The starting design was a helical minibinder set against a VapC family toxin from an Azospirillum type II toxin-antitoxin system.

Target: MKRLTSSIVADVSLVVKWVVAEEDSDKAKVVGLGRTLLAPDLLLVECANILWRHQRRGEIGQDTAMAALTVLQAGPFTWTRDSELVGDACRLSTELNHPVYDCLYLALARQTGVPVVTADLRFAGIVQRFPAFSGSVLALNALE

Starting design: DVLFLIAIFLEMVDSPEARELYRLIKSGKISDKQIRERLKRIAESGDKMVIPALKLFEAYMRDRDRDDDDD

Backbone model:
């Protein structure tokens, strides 16, 4: 099991566990505390869409969804502009045969040397099959 | 979990009161009413960075109570 660095790239599958899903991973909480959090701007858009879907289902109120987005925007992330990542993300998307949205996070990880921590096991599994990228995405459930 | 997002945000607020509130939230030994009161005091003392966390917590409390329709 690899030890986490003092910084992580956080993707939406991790962050959503902090906001709407009480889906229990003590690991998701431990991973988020005490670390510098990096993300592409895309993370905010993805969070907004997920919060909107939960709101439509009656699972959270509109005020809670808006306030959560405000906290995310004001708070804990060091943001990288999507435009600085998209060229690399497109090359990675082609190379991995994987959607560009996830590859923005991988691109950030490669530019910074900081791994993505994800709860999306499919994404982590795909990346692990490529030796050039195998340390760049870590599944939340594989961390100590 | 709204409390965890507030906790992450409180790590960015560089004040003794925010650090104490973070510790209390992590311990689980603090009521929702006490959390709101402490967030209010931090905001009133001039540490305005906490205001987004206060708004989130107040919205969360309203959601929790919404099935009574007491708003």
């Amino acid at each position: 099991m690899k030890r986490l660095t003092s910084s992580i790239v956080a993707d939406v599958s991790l962050v959503v566990k902090w906001v709407v899903a009480e889906e229990d991973s003590d690991k998701a909480k431990v991973v988020g505390l005490g670390r510098t959090l990096l993300a592409p701007d895309l993370l905010l858009v993805e969070c907004a869409n997920i919060l909107w879907r939960h709101q439509r289902r009656g699972e959270i109120g509109q005020d809670t969804a808006m306030a959560a987005l405000t906290v995310l925007q004001a708070g804990p992330f060091t943001w990288t502009r999507d435009s600085e990542l998209v060229g690399d993300a497109c090359r990675l998307s082609t190379e991995l045969n994987h959607p560009v949205y996830d590859c923005l996070y991988l691109a950030l990880a490669r530019q910074t040397g900081v791994p993505v921590v994800t709860a999306d096991l499919r994404f982590a599994g795909i990346v692990q099959r490529f030796p050039a990228f195998s340390g760049s995405v870590l599944a939340l459930n594989a961390l100590e | 979990d709204v409390l965890f997002l507030i906790a992450i945000f409180l790590e960015m607020v560089d004040s003794p009161e925010a650090r104490e509130l973070y510790r209390l939230i992590k311990s689980g030994k603090i009521s929702d009413k006490q959390i709101r009161e402490r967030l209010k005091r931090i905001a009133e003392s001039g540490d305005k960075m906490v205001i987004p966390a206060l708004k989130l917590f107040e919205a969360y409390m309203r959601d929790r109570d919404r099935d009574d329709d007491d708003d």

The binder's first helix laid F4, L5, I8, F9 and M12 across a largely nonpolar target surface that included W18, L33, V71 and P76, while binder D1 formed a salt bridge with target K29. Its fourth helix, from P52 to D63, followed the target from V71 back to G61. No binder here was made or tested, and all structures and outcomes were computed.

## Mutant 1: positions 5 and 56

Swapping L to A at position 5 and L to I at position 56 made predicted binding far weaker than in the reference, the best design so far. Both leucines had packed against target A68 and V71, and the mutant had no reliable pose. Lost nonpolar packing was a plausible cause, though neither swap was tried alone.

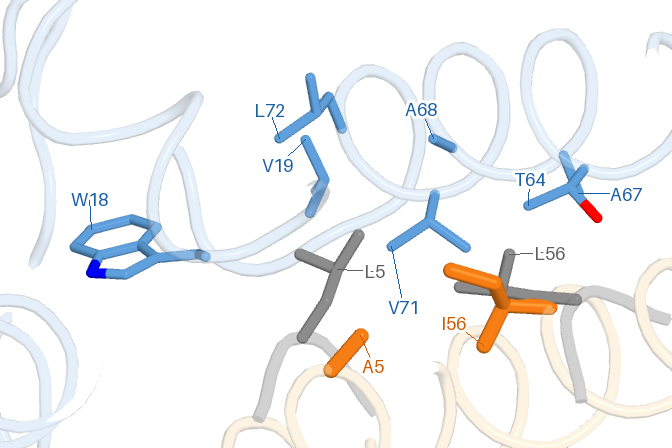
The swaps at 5 and 56 near target A68, V71 and L72, with old side chains gray, new ones orange and target residues blue. Dashes in these pictures mark polar contacts in a single prediction; some don't hold up in repeat predictions, and the text doesn't count them.

## Mutant 2: position 8

With I to R at position 8, the binder's modelled hold tightened, and this mutant became the reference. Isoleucine had rested on target W18 and P76. Arginine kept P76, reached L37 and hydrogen-bonded to the target backbone at G32 and R35. A long side chain with donors at its tip suits exposed backbone carbonyls, which probably outweighed losing the backbone bond between binder D1 and target W18.

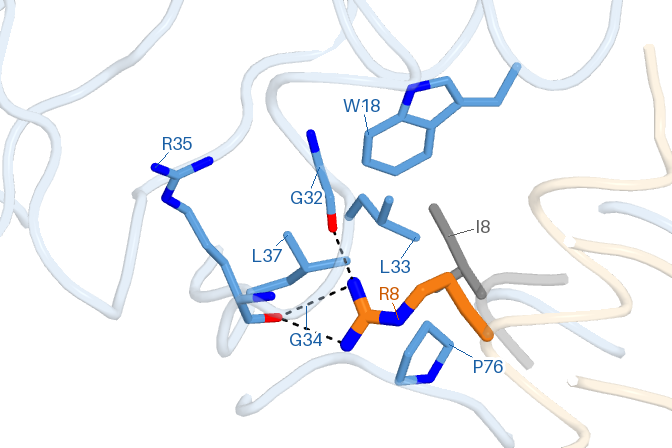
I to R at 8, with target G32, R35, L37 and P76.

## Mutant 3: positions 22 and 60

There was reason to expect stronger binding from Y to Q at position 22 with Y to D at position 60, and both were carried forward. The tyrosines had only grazed target L33 and T64, respectively. Q22 had no lasting contact and D60 stayed marginal, although binder D63 gained packing on target I60. These contacts did little to explain the gain.

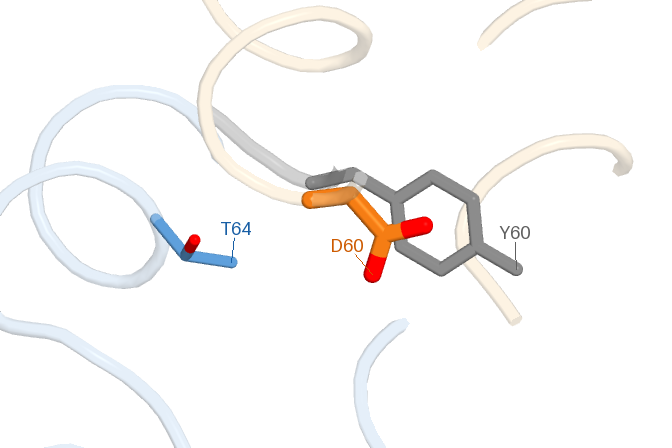
Y to D at 60, beside target T64.

## Mutant 4: position 60

Introducing D to I at position 60 sharply lowered predicted affinity. Either residue merely brushed target T64, and binder D1 even added packing on target K29, so the contacts left the drop unexplained. A nonpolar, beta-branched residue may have suited this spot on the helix poorly.

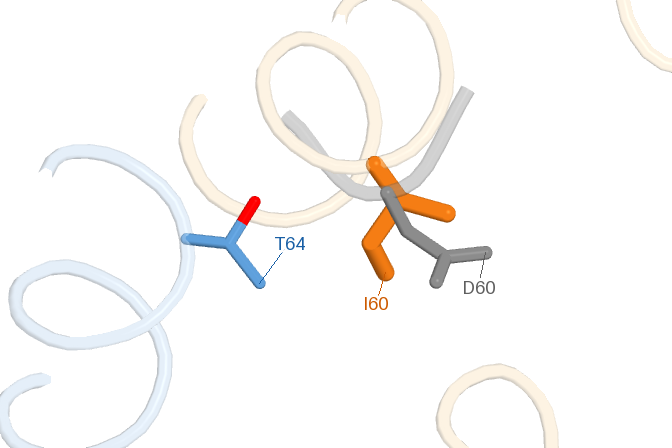
D to I at 60, beside target T64.

## Mutant 5: position 4

Per the model, binding after F to K at position 4 moved far downward. The ring had packed against target W18, K29, G32 and L33, and without it no dependable pose emerged. Lysine presumably could not replace that flat nonpolar surface, and it would bring positive charge close to the target's K29.

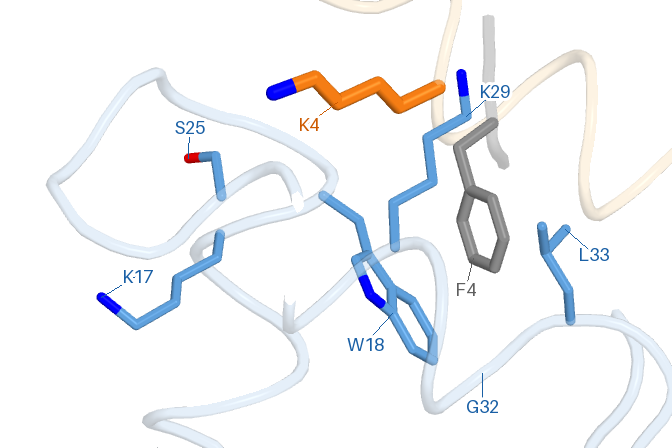
F to K at 4, with target W18, K29, G32 and L33.

## Mutant 6: positions 9 and 12

With F to M at position 9 and M to S at position 12 in place, computed binding fell steeply. M9 kept the ring's contacts with target V71, A74 and G75, but S12 lost methionine's contact with G75, and binder D63 came off target I60. Serine looked too short, though the swap at 9 may have contributed.

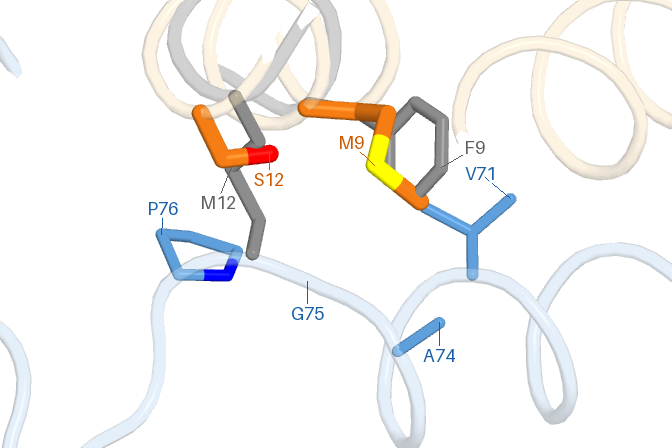
The swaps at 9 and 12, with target V71, A74, G75 and P76.

## Mutant 7: positions 1 and 52

Swapping D to S at position 1 and P to K at position 52 made predicted binding weaker. Serine gave up the salt bridge to target K29 and only skimmed W18 and V19. Lysine kept proline's contact with target T70 and added A74, but lacked its backbone rigidity. Either swap could have been responsible.

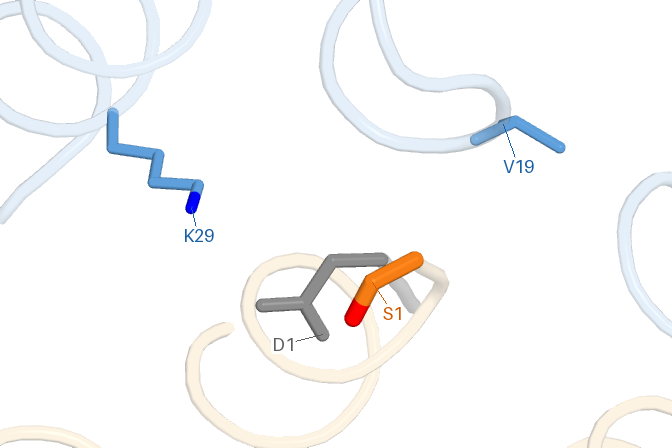
D to S at 1, with target V19 and K29.

## Mutant 8: positions 9 and 63

Given F to Y at position 9 and D to Q at position 63, the modelled hold stayed about the same, and the reference stood. Tyrosine covered target V71, A74 and G75 as phenylalanine had. Glutamine kept the packing on target I60 and the hydrogen bonds to T64 and the G61 backbone, suggesting that these needed no negative charge.

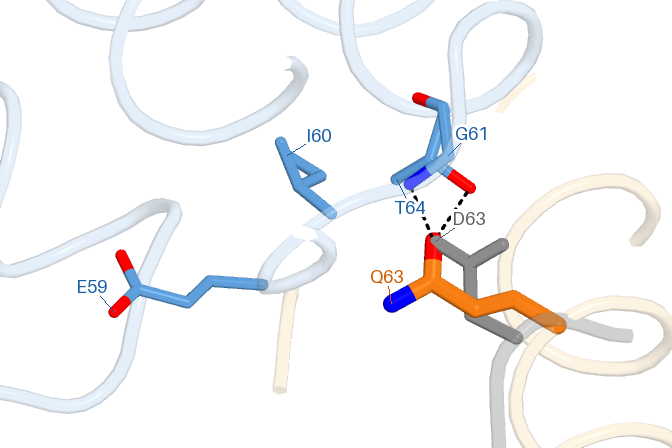
D to Q at 63, with target I60, G61 and T64.

## Mutant 9: positions 1 and 67

D to S at position 1 with D to A at position 67 was expected to bind about as well as the reference, and neither swap was kept. Position 67 had no stable target contact either way. S1 again lost the bridge to target K29, so that bridge seemed dispensable, shifting suspicion in mutant 7 toward K52.

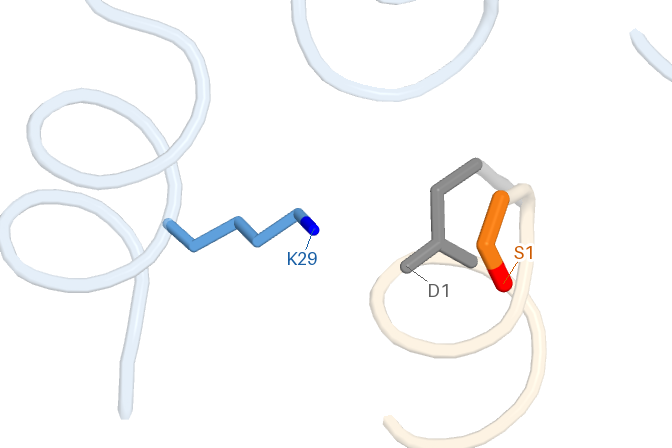
D to S at 1, beside target K29.

## Mutant 10: positions 5 and 9

Introducing L to D at position 5 and F to H at position 9 greatly lowered predicted affinity. The old side chains had together covered target V71, L72, A74 and G75, and the mutant found no convincing pose. Burying a carboxylate and a polar ring against that nonpolar patch was probably costly.

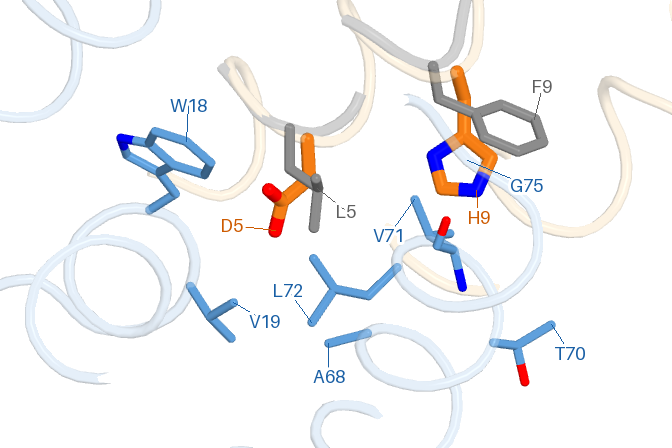
The swaps at 5 and 9, laid onto the reference pose, with target A68, V71, L72 and G75.

## Mutant 11: position 1

In the model, D to F at position 1 sent binding far downward. The ring traded the bridge to target K29 for packing on W18, V19 and L51. Binder L5 moved from target V71 to A68, while binder R8 and E11 gained contacts at target L33 and G34. Since serine had been tolerated in mutant 9, a bulky ring shifting the helix was a likelier cause than the missing bridge.

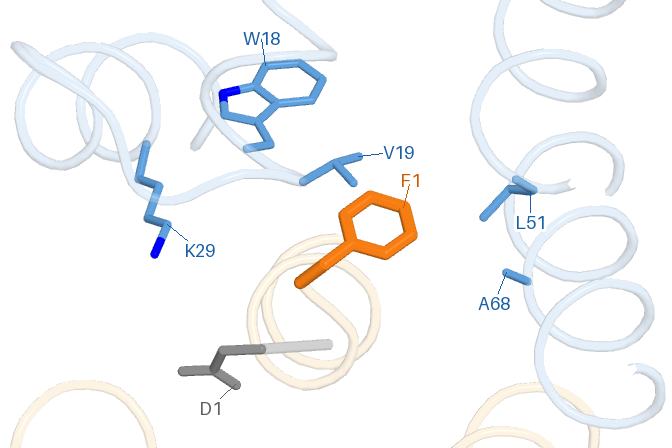
D to F at 1, with target W18, V19, K29 and L51.

## Mutant 12: positions 1 and 9

With D to E at position 1 and F to W at position 9, computed binding fell. E1 kept the bridge to target K29 and added A21, and W9 retained the old ring's partners. However, binder L5 slid from target V71 to W18, and binder P52 left target T70. The larger residues may have unseated the binder, despite a new backbone hydrogen bond from binder D60 to target T64.

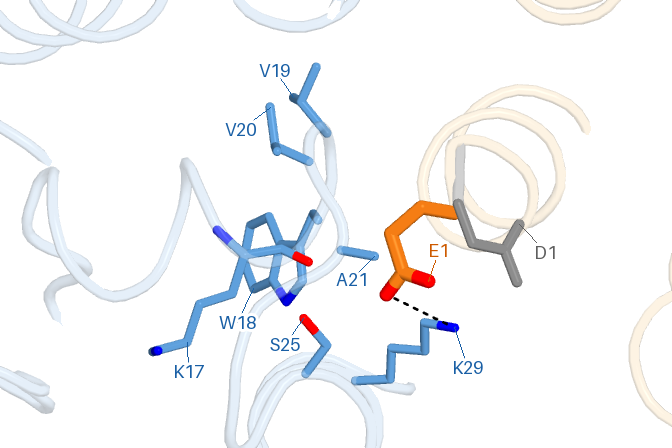
D to E at 1, with target A21 and K29.

## Mutant 13: positions 4 and 59

Swapping F to Y at position 4 and A to S at position 59 made predicted binding much weaker. Y4 still lay on target W18 and K29, but exchanged packing on G32 and L33 for a hydrogen bond to the G32 backbone. S59 kept alanine's contacts and added a hydrogen bond to target T64. The new bonds perhaps failed to repay the cost of burying hydroxyls.

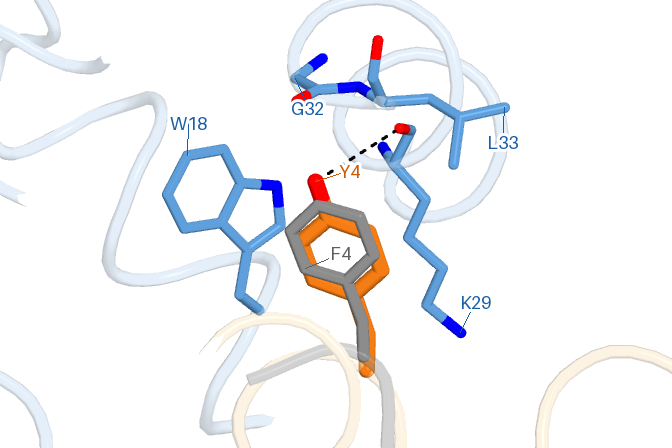
F to Y at 4, with target W18, K29, G32 and L33.

## Mutant 14: positions 2 and 63

With V to A at position 2 and D to N at position 63, the modelled hold loosened greatly. Position 2 stayed peripheral, near target W18. N63 lost the packing on target I60 and the hydrogen bonds to G61 and T64, and binder D1 lost its salt bridge. Glutamine had preserved the contacts at 63, so lost charge alone seemed an unlikely explanation.

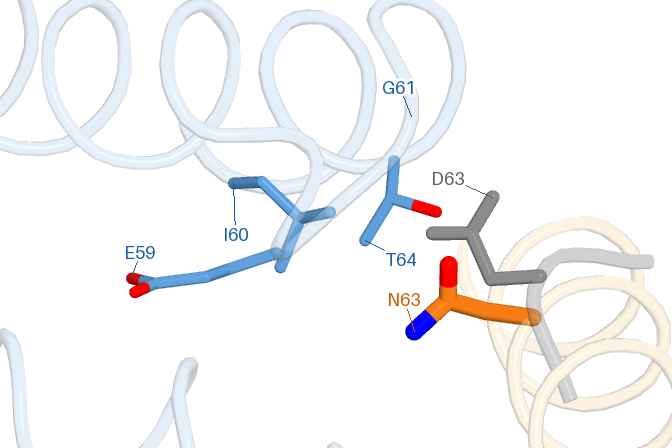
D to N at 63, with target E59, I60, G61 and T64.

## Mutant 15: positions 7 and 63

There was reason to expect stronger binding from A to Y at position 7 with D to W at position 63, and this mutant became the reference. Y7 reached target L33, where alanine had made no regular contact. W63 replaced aspartate's hydrogen bonds with broad packing along the target loop from G58 to G61, and binder L56 gained target T64. Both rings plausibly helped by covering more surface, but their shares could not be separated.

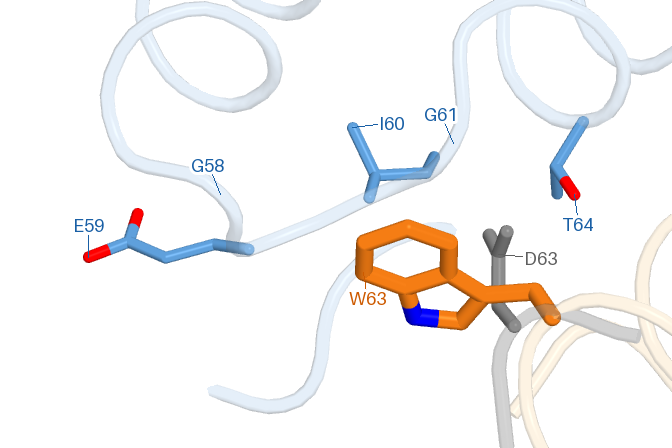
D to W at 63, with target G58, E59, I60 and G61.

## Mutant 16: positions 52 and 57

Introducing P to K at position 52 and F to R at position 57 lowered predicted affinity. K52 again added target A74 to T70, and binder M49 also reached A74, but binder L56 lost target T64. Position 57 stayed clear of the target. Both mutants carrying K52 had now fared worse, which pointed to the proline mattering without proving it.

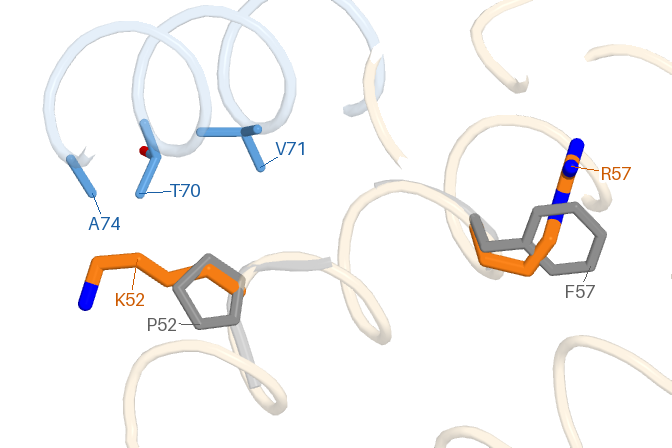
The swaps at 52 and 57, with target T70, V71 and A74.

## Mutant 17: position 12

Modelled binding after M to Y at position 12 moved downward. Tyrosine packed on target G75 and P76 as methionine had, but binder R8 lost its contact with P76. The stiffer, bulkier ring may have crowded the arginine.

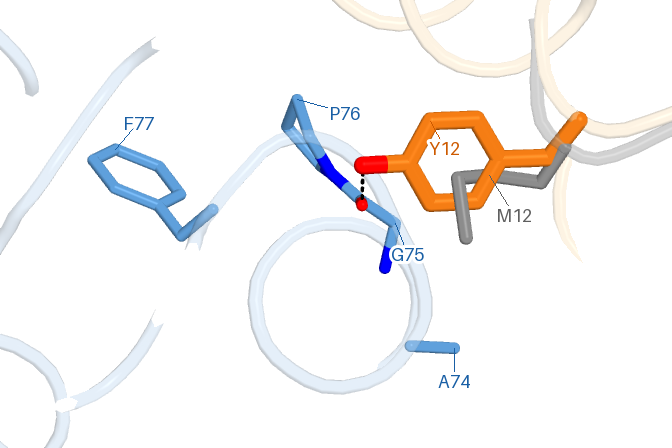
M to Y at 12, with target A74, G75, P76 and F77.

## What the target wanted

The best design was mutant 15, with a confidently modelled interface and far stronger predicted binding than the start. It carried A to Y at position 7, I to R at 8, Y to Q at 22, Y to D at 60 and D to W at 63.

Final design: DVLFLIYRFLEMVDSPEARELQRLIKSGKISDKQIRERLKRIAESGDKMVIPALKLFEADMRWRDRDDDDD

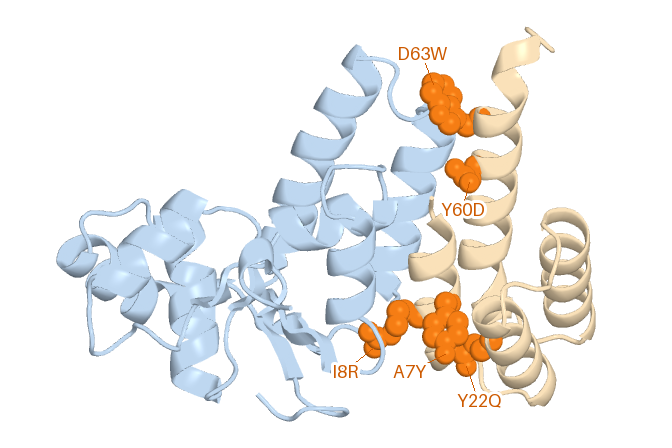
The final complex, with the target pale blue, the binder pale orange and side chains that differ from the start as orange spheres.

On the binder's first helix, the predictions favored phenylalanine at 4 against target W18 and L33, leucine at 5 by L72, phenylalanine or tyrosine at 9 over V71 to G75, and flexible methionine at 12 by P76. The clearest single gain was arginine at 8, bonding to the target backbone at G32 and R35.

On the fourth helix, they favored keeping P52, L56 and a small A59 along the target's T64 to V71 stretch, and aspartate over isoleucine at 60. Binder R62 paired with target D63 but was never varied. Tryptophan at 63 and tyrosine at 7 were favored as a pair, extending coverage at opposite edges of the site.

The predictions argued against charged or shortened side chains at 4, 5 and 12, and against bulky rings at 1 or 12, although some of that evidence came from paired swaps. Extra contacts alone were a poor guide, especially when they came at the expense of existing nonpolar packing.